# Side-chain replacements in a minibinder against an NfeD-like domain

The target was a bacterial NfeD-like C-terminal domain-containing protein, possibly represented here by a single domain. Its site consisted mostly of β-strands, with hydrophobic side chains bordered by charged ones, together with nearby loop and helix residues.

Target sequence: MEKIDAQQDHVRLEPFKPGAQVTFKGKPYKIQRRTTLASGEAAVVLQGERTQFVIGAEEFLAGVQH

Starting binder, 83 residues: HNNGGTMTIAVFVNDKVTGEYILLFRAVNRRGKSKAEVRRLLRAAQKELKAEIRKLPDPGAAAKAREMADATVEELLDIVDND

Predicted complex (target, then binder):
Amino acid sequence: MEKIDAQQDHVRLEPFKPGAQVTFKGKPYKIQRRTTLASGEAAVVLQGERTQFVIGAEEFLAGVQH
Amino acid sequence: HNNGGTMTIAVFVNDKVTGEYILLFRAVNRRGKSKAEVRRLLRAAQKELKAEIRKLPDPGAAAKAREMADATVEELLDIVDND
């Protein structure tokens, strides 16, 4: 099975490099790294002040603010 | 209905007693679930993570990991509530 959807998500995440500051759903985070979920979906590890969680690429891109 | 996908609480700590870097995590899938159900699942994940954290040999690492897990769950709950 070709992993076209996962590769497209990785391409869409390219501007969001590790260490970059972003606003996601109205709150500031640092992108700690890009990663891949067990499902094969591309994802990001977001780090706040005392918080850390993983969000899939589709939800991240929908909620990230420019 | 579809209000997003998987949220994963990720607690990364350095245990100075064992010399190991530890990643403890729990995933909650939001797809097809009400906000109330997602809240219950995040609280359950929090409880499970804290049970694992109690097993850490380094009490300083355990305290920091517990704080991180609690803060992260509150952050994720806020995201869920504002969706």
């Amino acid at each position: 099975m070709e992993k076209i959807d996962a590769q497209q998500d990785h391409v869409r995440l390219e501007p969001f490099k590790p260490g970059a500051q972003v606003t996601f759903k109205g709150k500031p985070y640092k992108i700690q790294r890009r990663t891949t979920l067990a499902s094969g979906e591309a994802a990001v590890v977001l780090q706040g002040e005392r918080t850390q969680f993983v969000i899939g690429a589709e939800e991240f891109l929908a909620g990230v603010q420019h | 209905h579809n209000n997003g996908g998987t949220m994963t609480i990720a607690v990364f700590v350095n245990d100075k007693v064992t010399g190991e870097y530890i990643l403890l995590f729990r995933a909650v899938n939001r797809r097809g679930k009400s906000k109330a159900e997602v809240r219950r699942l995040l609280r359950a994940a929090q409880k499970e993570l804290k049970a694992e954290i109690r097993k850490l040999p380094d009490p300083g690492a355990a305290a920091k990991a517990r704080e991180m897990a609690d803060a992260t769950v509150e952050e994720l709950l806020d995201i869920v509530d504002n969706d």

All structures and outcomes described here came from model predictions, and none was measured experimentally.

At the start, the binder's first strand paired with the backbone of target Gln52 and Val54, while its second helix lay across target Arg50, Thr51 and Phe53. Each design introduced replacements into the current lead, meaning the best binder so far.

## Design 1: Positions 7 and 67

Methionine 7 to leucine and glutamate 67 to glutamine together came out far behind the starting binder in the prediction. In the first strand, Met7 had rested against target Ile55, and in the second helix, Glu67 had formed a salt bridge with target Arg50. The variant could not be placed reliably on the target. Either the branched leucine or the lost charge might have been responsible, and neither replacement was kept.

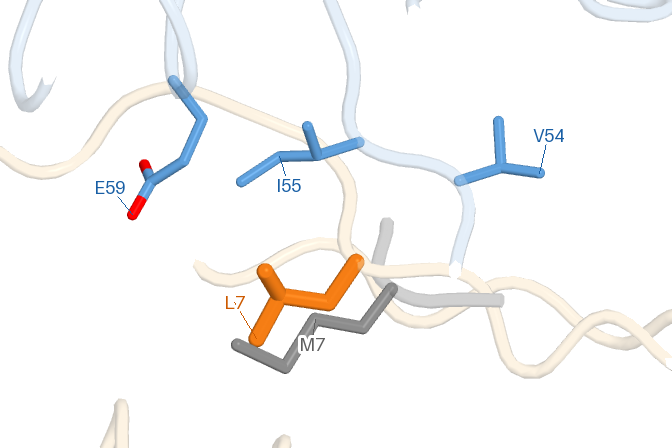
Methionine 7 to leucine near target Val54, Ile55 and Glu59, with the old side chain gray, the new one orange and target residues blue. Throughout, dashed lines are the polar contacts of just the one model drawn; only those that persist from model to model count as bonds in the text.

## Design 2: Position 78

Aspartate 78 to arginine was predicted to be harmless but no improvement, leaving the current lead unchanged. Asp78, on the second helix, had made a salt bridge with target Lys27. Arginine put a like charge beside that lysine, but also packed against it and hydrogen-bonded to the backbone of target Lys25. Binder Glu75 gained packing against Lys27 too, so the new contacts may have offset the lost attraction.

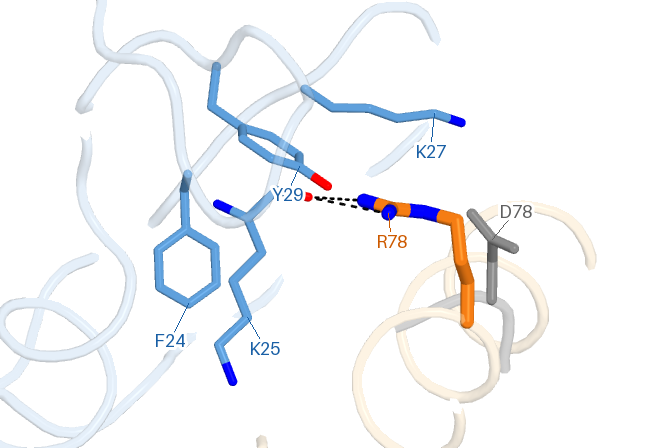
Aspartate 78 to arginine near target Phe24, Lys25, Lys27 and Tyr29.

## Design 3: Positions 6 and 79

Threonine 6 to methionine with isoleucine 79 to leucine was computed to be unfavorable and was dropped. Thr6 in the first strand had only grazed target Val54, Ile55 and Gly56, whereas Ile79 in the second helix had packed against target Phe53. No dependable complex emerged. Leucine's different branching may have suited the aromatic ring less well, though its effect could not be separated from methionine's.

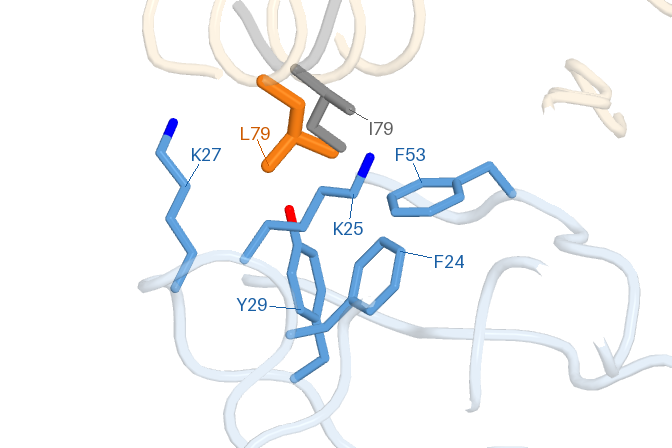
Isoleucine 79 to leucine near target Phe24, Tyr29 and Phe53.

## Design 4: Positions 10, 79 and 83

Alanine 10 to glutamate, isoleucine 79 to asparagine and aspartate 83 to glutamate gave what was expected to be a weaker binder. Ala10 had paired with the backbone of target Gln52, Ile79 had touched target Phe53, and the terminal Asp83 had formed a salt bridge with target Lys25. The new arrangement was uncertain. A polar asparagine beside Phe53 was one plausible liability, but no replacement was isolated. The current lead stood.

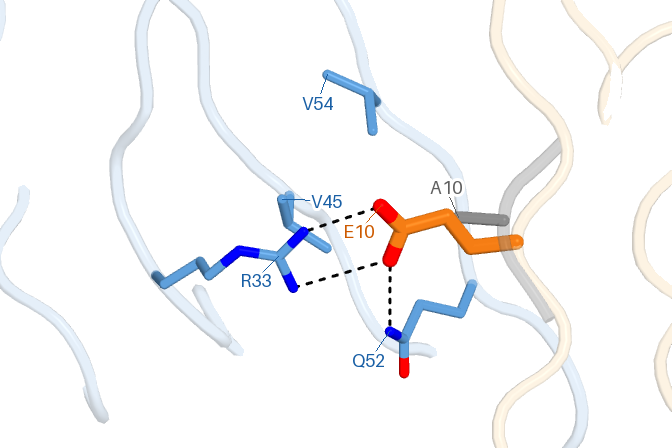
Alanine 10 to glutamate near target Arg33, Val45, Gln52 and Val54.

## Design 5: Positions 5, 6 and 75

Glycine 5 to tyrosine, threonine 6 to isoleucine and glutamate 75 to tyrosine came out about level with the current lead and were not adopted. The binder sat differently on the target. Its position 5 lost a backbone hydrogen bond to target Glu59, and Ile6 only brushed target Arg50. Glu75 had engaged target Lys27, Tyr29 and Thr51, whereas Tyr75 packed against target Val45 and Gln52 and hydrogen-bonded to the latter. The tie therefore said little about tyrosine in the original orientation.

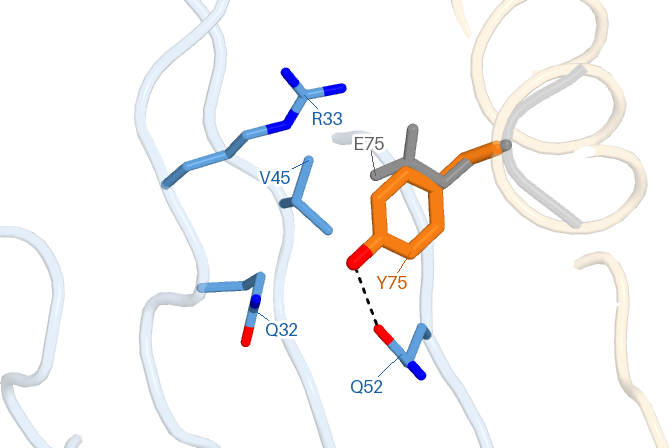
Glutamate 75 to tyrosine near target Arg33, Val45 and Gln52, with the old binder overlaid on the new pose.

## Design 6: Positions 6 and 78

Threonine 6 to alanine plus aspartate 78 to tyrosine was predicted to be very harmful and was set aside. Thr6 had made only marginal contact, Asp78 had paired with target Lys27, and the variant found no convincing placement. Losing that salt bridge seemed an incomplete explanation, since arginine had been tolerated at position 78.

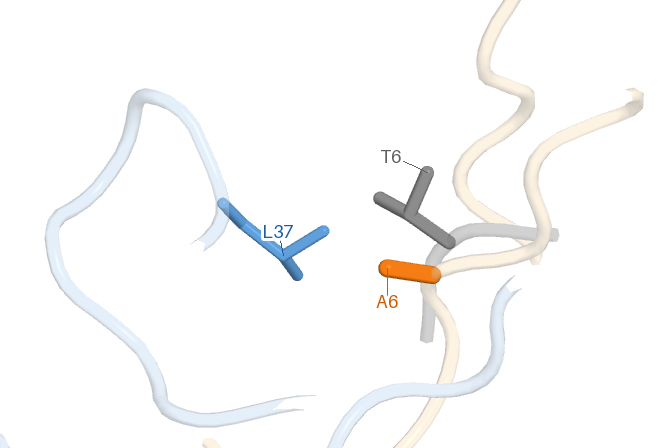
Threonine 6 to alanine near target Leu37.

## Design 7: Position 7

Methionine 7 to phenylalanine was computed to be neutral, so the current lead was retained. Phenylalanine lay against target Ile55 as methionine had, although binder Ile79 lost its packing against target Phe53. This strand position apparently had room for an aromatic ring without any net benefit.

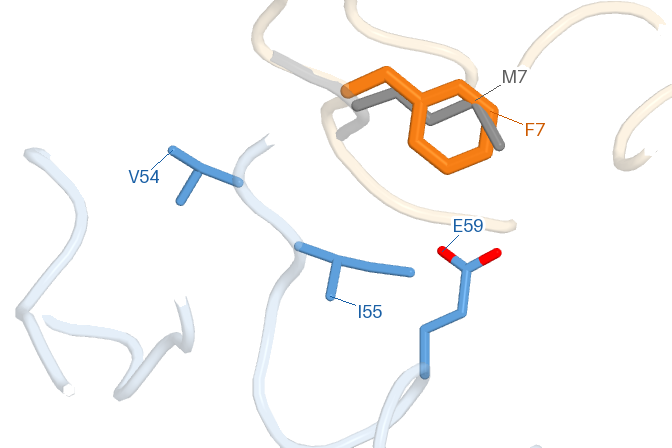
Methionine 7 to phenylalanine near target Val54, Ile55 and Glu59.

## Design 8: Positions 4, 8 and 83

With glycine 4 to lysine, threonine 8 to tyrosine and aspartate 83 to tyrosine, the design fell far behind in the prediction and was discarded. In the binder, loop residue Gly4 had skimmed target Glu59, Thr8 had paired with and packed against target Val54, and Asp83 had attracted target Lys25. A bulky ring at position 8 might have disturbed the strand pairing, but no trustworthy complex was available to distinguish the replacements.

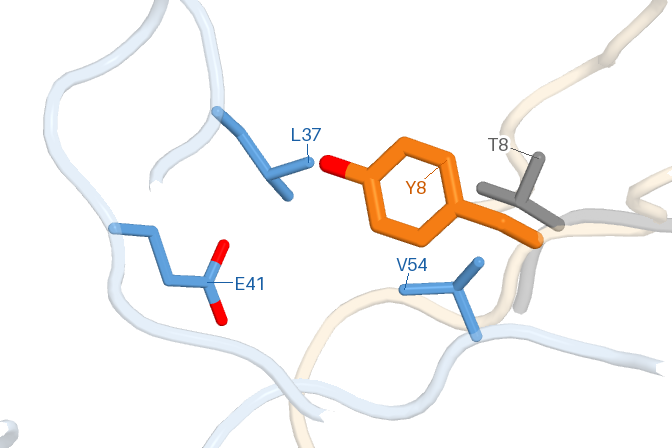
Threonine 8 to tyrosine near target Leu37, Glu41 and Val54.

## Design 9: Position 12

Phenylalanine 12 to proline was predicted to be helpful, and this design became the current lead. Phe12, in the first strand, had hardly reached target Gln52, while proline packed against it. Binder Met68 also gained contact with target Arg50. The compact ring, which restricts backbone motion, may have let both strand and helix settle more closely.

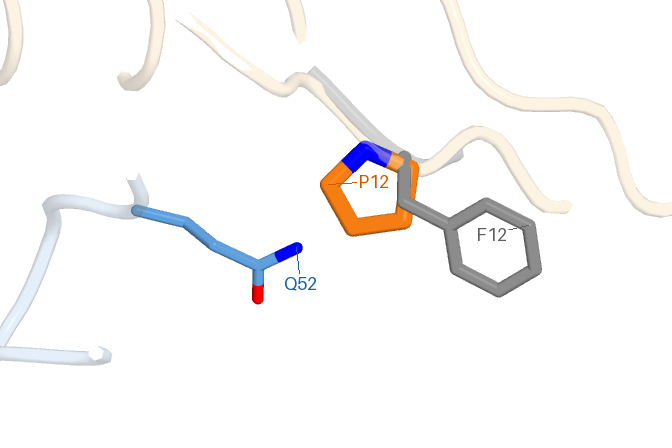
Phenylalanine 12 to proline beside target Gln52.

## Design 10: Positions 4, 10 and 77

Glycine 4 to tyrosine, alanine 10 to glutamate and leucine 77 to isoleucine came out ahead in the prediction, and all were carried forward. Glu10 preserved alanine's backbone pairing and packing with target Gln52. It added a salt bridge to target Arg33, a side-chain hydrogen bond to Gln52, and packing against target Val45 and Val54. Binder Glu67 also gained packing against target Arg50.

Tyr4 only grazed target Glu59, and position 77 still made no lasting contact, so glutamate seemed the likeliest contributor, though it was not tested alone here. Its presence in design 4 suggested that the accompanying residues mattered.

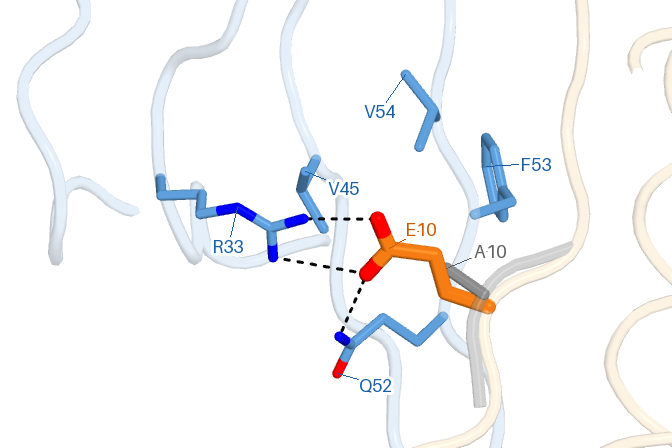
Alanine 10 to glutamate among target Arg33, Val45, Gln52 and Val54.

## Design 11: Positions 72 and 75

Threonine 72 to leucine and glutamate 75 to histidine were jointly computed to be highly unfavorable, and neither was retained. On the second helix, Thr72 had fitted against target Thr51 and Phe53 while hydrogen-bonding to the Gln52 backbone, and Glu75 had hydrogen-bonded to target Tyr29. The variant's placement was unresolved. Leucine lacks threonine's hydroxyl and histidine has a different shape from glutamate, so either polar contact could have suffered.

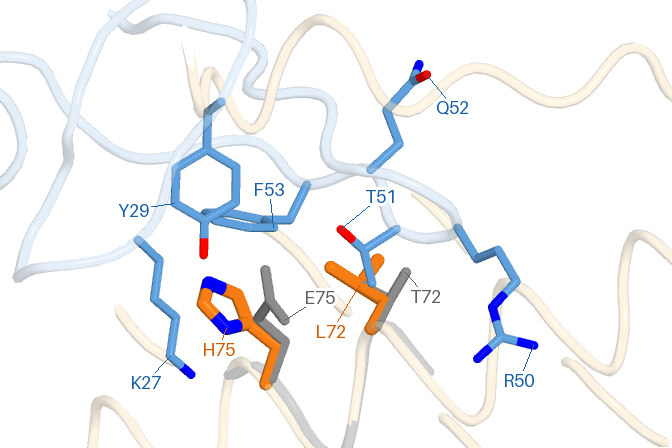
Threonine 72 to leucine and glutamate 75 to histidine, overlaid on the earlier pose near target Tyr29, Thr51, Gln52 and Phe53.

## Design 12: Positions 3 and 83

The design with asparagine 3 to aspartate and aspartate 83 to asparagine was expected to be a stronger binder and took over as the current lead. Asp83 had paired with target Lys25 while sitting near the like charge of target Glu59. Neutral Asn83 hydrogen-bonded to both, plausibly relieving repulsion, although binder Glu10 and Glu75 lost packing against target Val45 and Thr51, respectively. Loop position 3 had no persistent contact before or after, but a contribution from it could not be excluded.

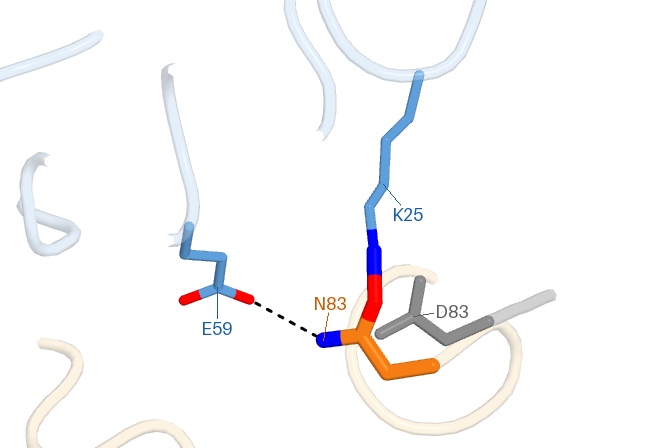
Aspartate 83 to asparagine near target Lys25 and Glu59.

## Design 13: Position 8

Threonine 8 to arginine was far inferior by the score, and threonine stayed. Arginine maintained the backbone hydrogen bond with target Val54 but no longer packed against it. Binder Tyr4 lost the packing it had in the current lead with target Glu58 and Glu59, as did binder Glu10 with target Gln52. The long, charged side chain seemed to fit poorly beside valine and to loosen neighboring contacts.

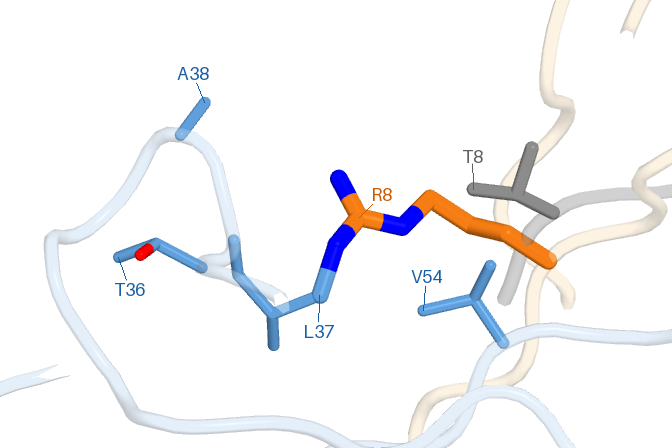
Threonine 8 to arginine near target Thr36, Leu37, Ala38 and Val54.

## Design 14: Position 76

Leucine 76 to phenylalanine was predicted to be severely harmful and was not kept. Both side chains reached from the second helix to pack against target Phe53, so the contacts did not explain the drop. The larger, more rigid ring may have been harder to accommodate.

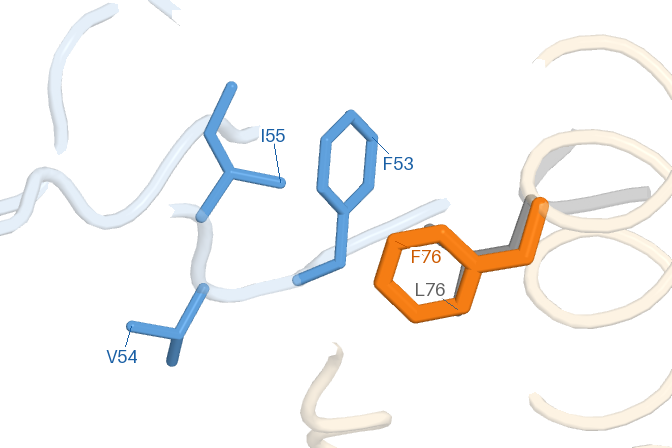
Leucine 76 to phenylalanine near target Phe53, Val54 and Ile55.

## Design 15: Positions 8 and 72

Threonine 8 to methionine combined with threonine 72 to leucine was expected to give a much weaker binder, leaving the current lead in place. These threonines had contacted the target stretch from Thr51 to Val54, and without them no reliable complex was modelled. As in earlier designs, larger side chains appeared ill suited to these positions, although position 72 was never changed alone.

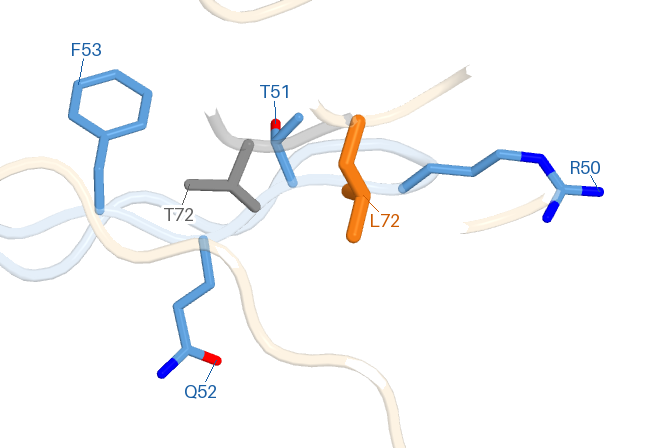
Threonine 72 to leucine near target Arg50, Thr51, Gln52 and Phe53.

## Design 16: Positions 68 and 75

Methionine 68 to leucine and glutamate 75 to lysine landed far behind in the prediction and were dropped. On the second helix, Met68 had lain against target Arg50 and Thr51, while Glu75 had a salt bridge to target Lys27 and a hydrogen bond to target Tyr29. The variant had no well-defined placement. Lysine could have repelled Lys27, and leucine may have lacked methionine's reach.

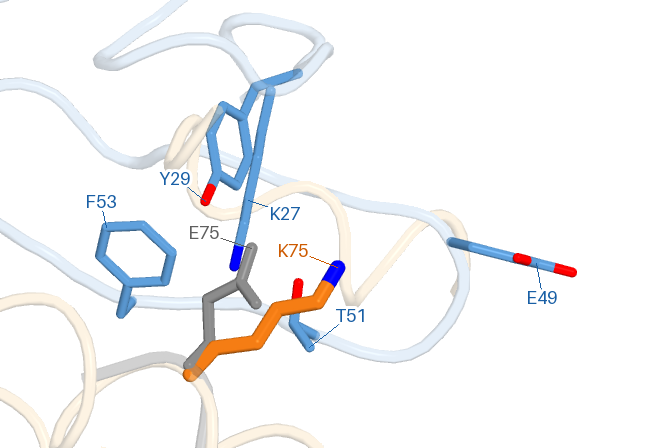
Glutamate 75 to lysine, overlaid on the earlier pose near target Lys27, Tyr29 and Thr51.

## Design 17: Position 10

Glutamate 10 to glutamine was computed to be strongly unfavorable, so glutamate remained. Glu10 had engaged target Arg33, Gln52 and Val54, whereas glutamine held no consistent target contact. Binder Glu75 regained packing against target Thr51 but lost its salt bridge to target Lys27. Because glutamine is nearly the same size as glutamate, the result pointed to the negative charge facing Arg33 as an anchor.

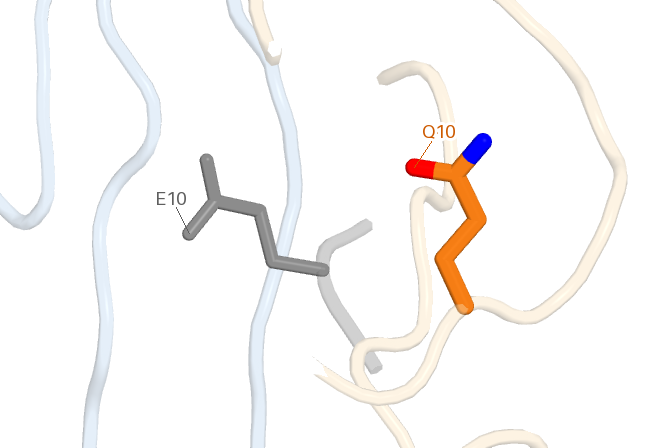
Glutamate 10 to glutamine, with the old binder overlaid on the new pose and no target residue near enough to draw.

## What the predictions favored

Design 12 was the best overall, far ahead of the start and with a confidently predicted interface. It differed from the start by carrying Asp3, Tyr4, Glu10, Pro12, Ile77 and Asn83.

Final binder sequence: HNDYGTMTIEVPVNDKVTGEYILLFRAVNRRGKSKAEVRRLLRAAQKELKAEIRKLPDPGAAAKAREMADATVEELIDIVDNN

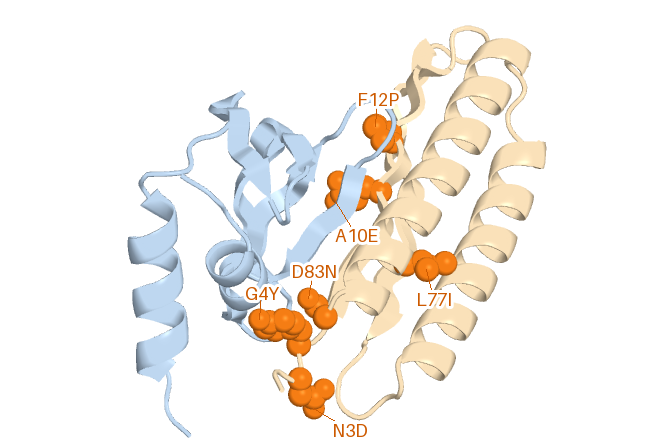
The whole final complex, with the target pale blue, the binder pale orange and side chains differing from the start as orange spheres.

The predictions favored a binder strand paired with target Gln52 and Val54, carrying a compact threonine at position 8, a negative glutamate at 10 facing target Arg33, and proline at 12. On the binder's helix, they favored leucine over phenylalanine at 76, against target Phe53.

Support for other positions came only from combined replacements. The favored binder had Thr72 hydrogen-bonded to the target backbone, aliphatic Ile79 on target Phe53, Glu67 and Met68 at target Arg50, and Glu75 toward target Lys27 and Tyr29. It ended in a neutral amide between target Lys25 and Glu59.

Phenylalanine at binder position 7 and arginine at 78 were tolerated without gain. The predictions argued against long or bulky side chains at 8, loss of charge at 10 and phenylalanine at 76, and less certainly against leucine at 72 or a positive charge at 75.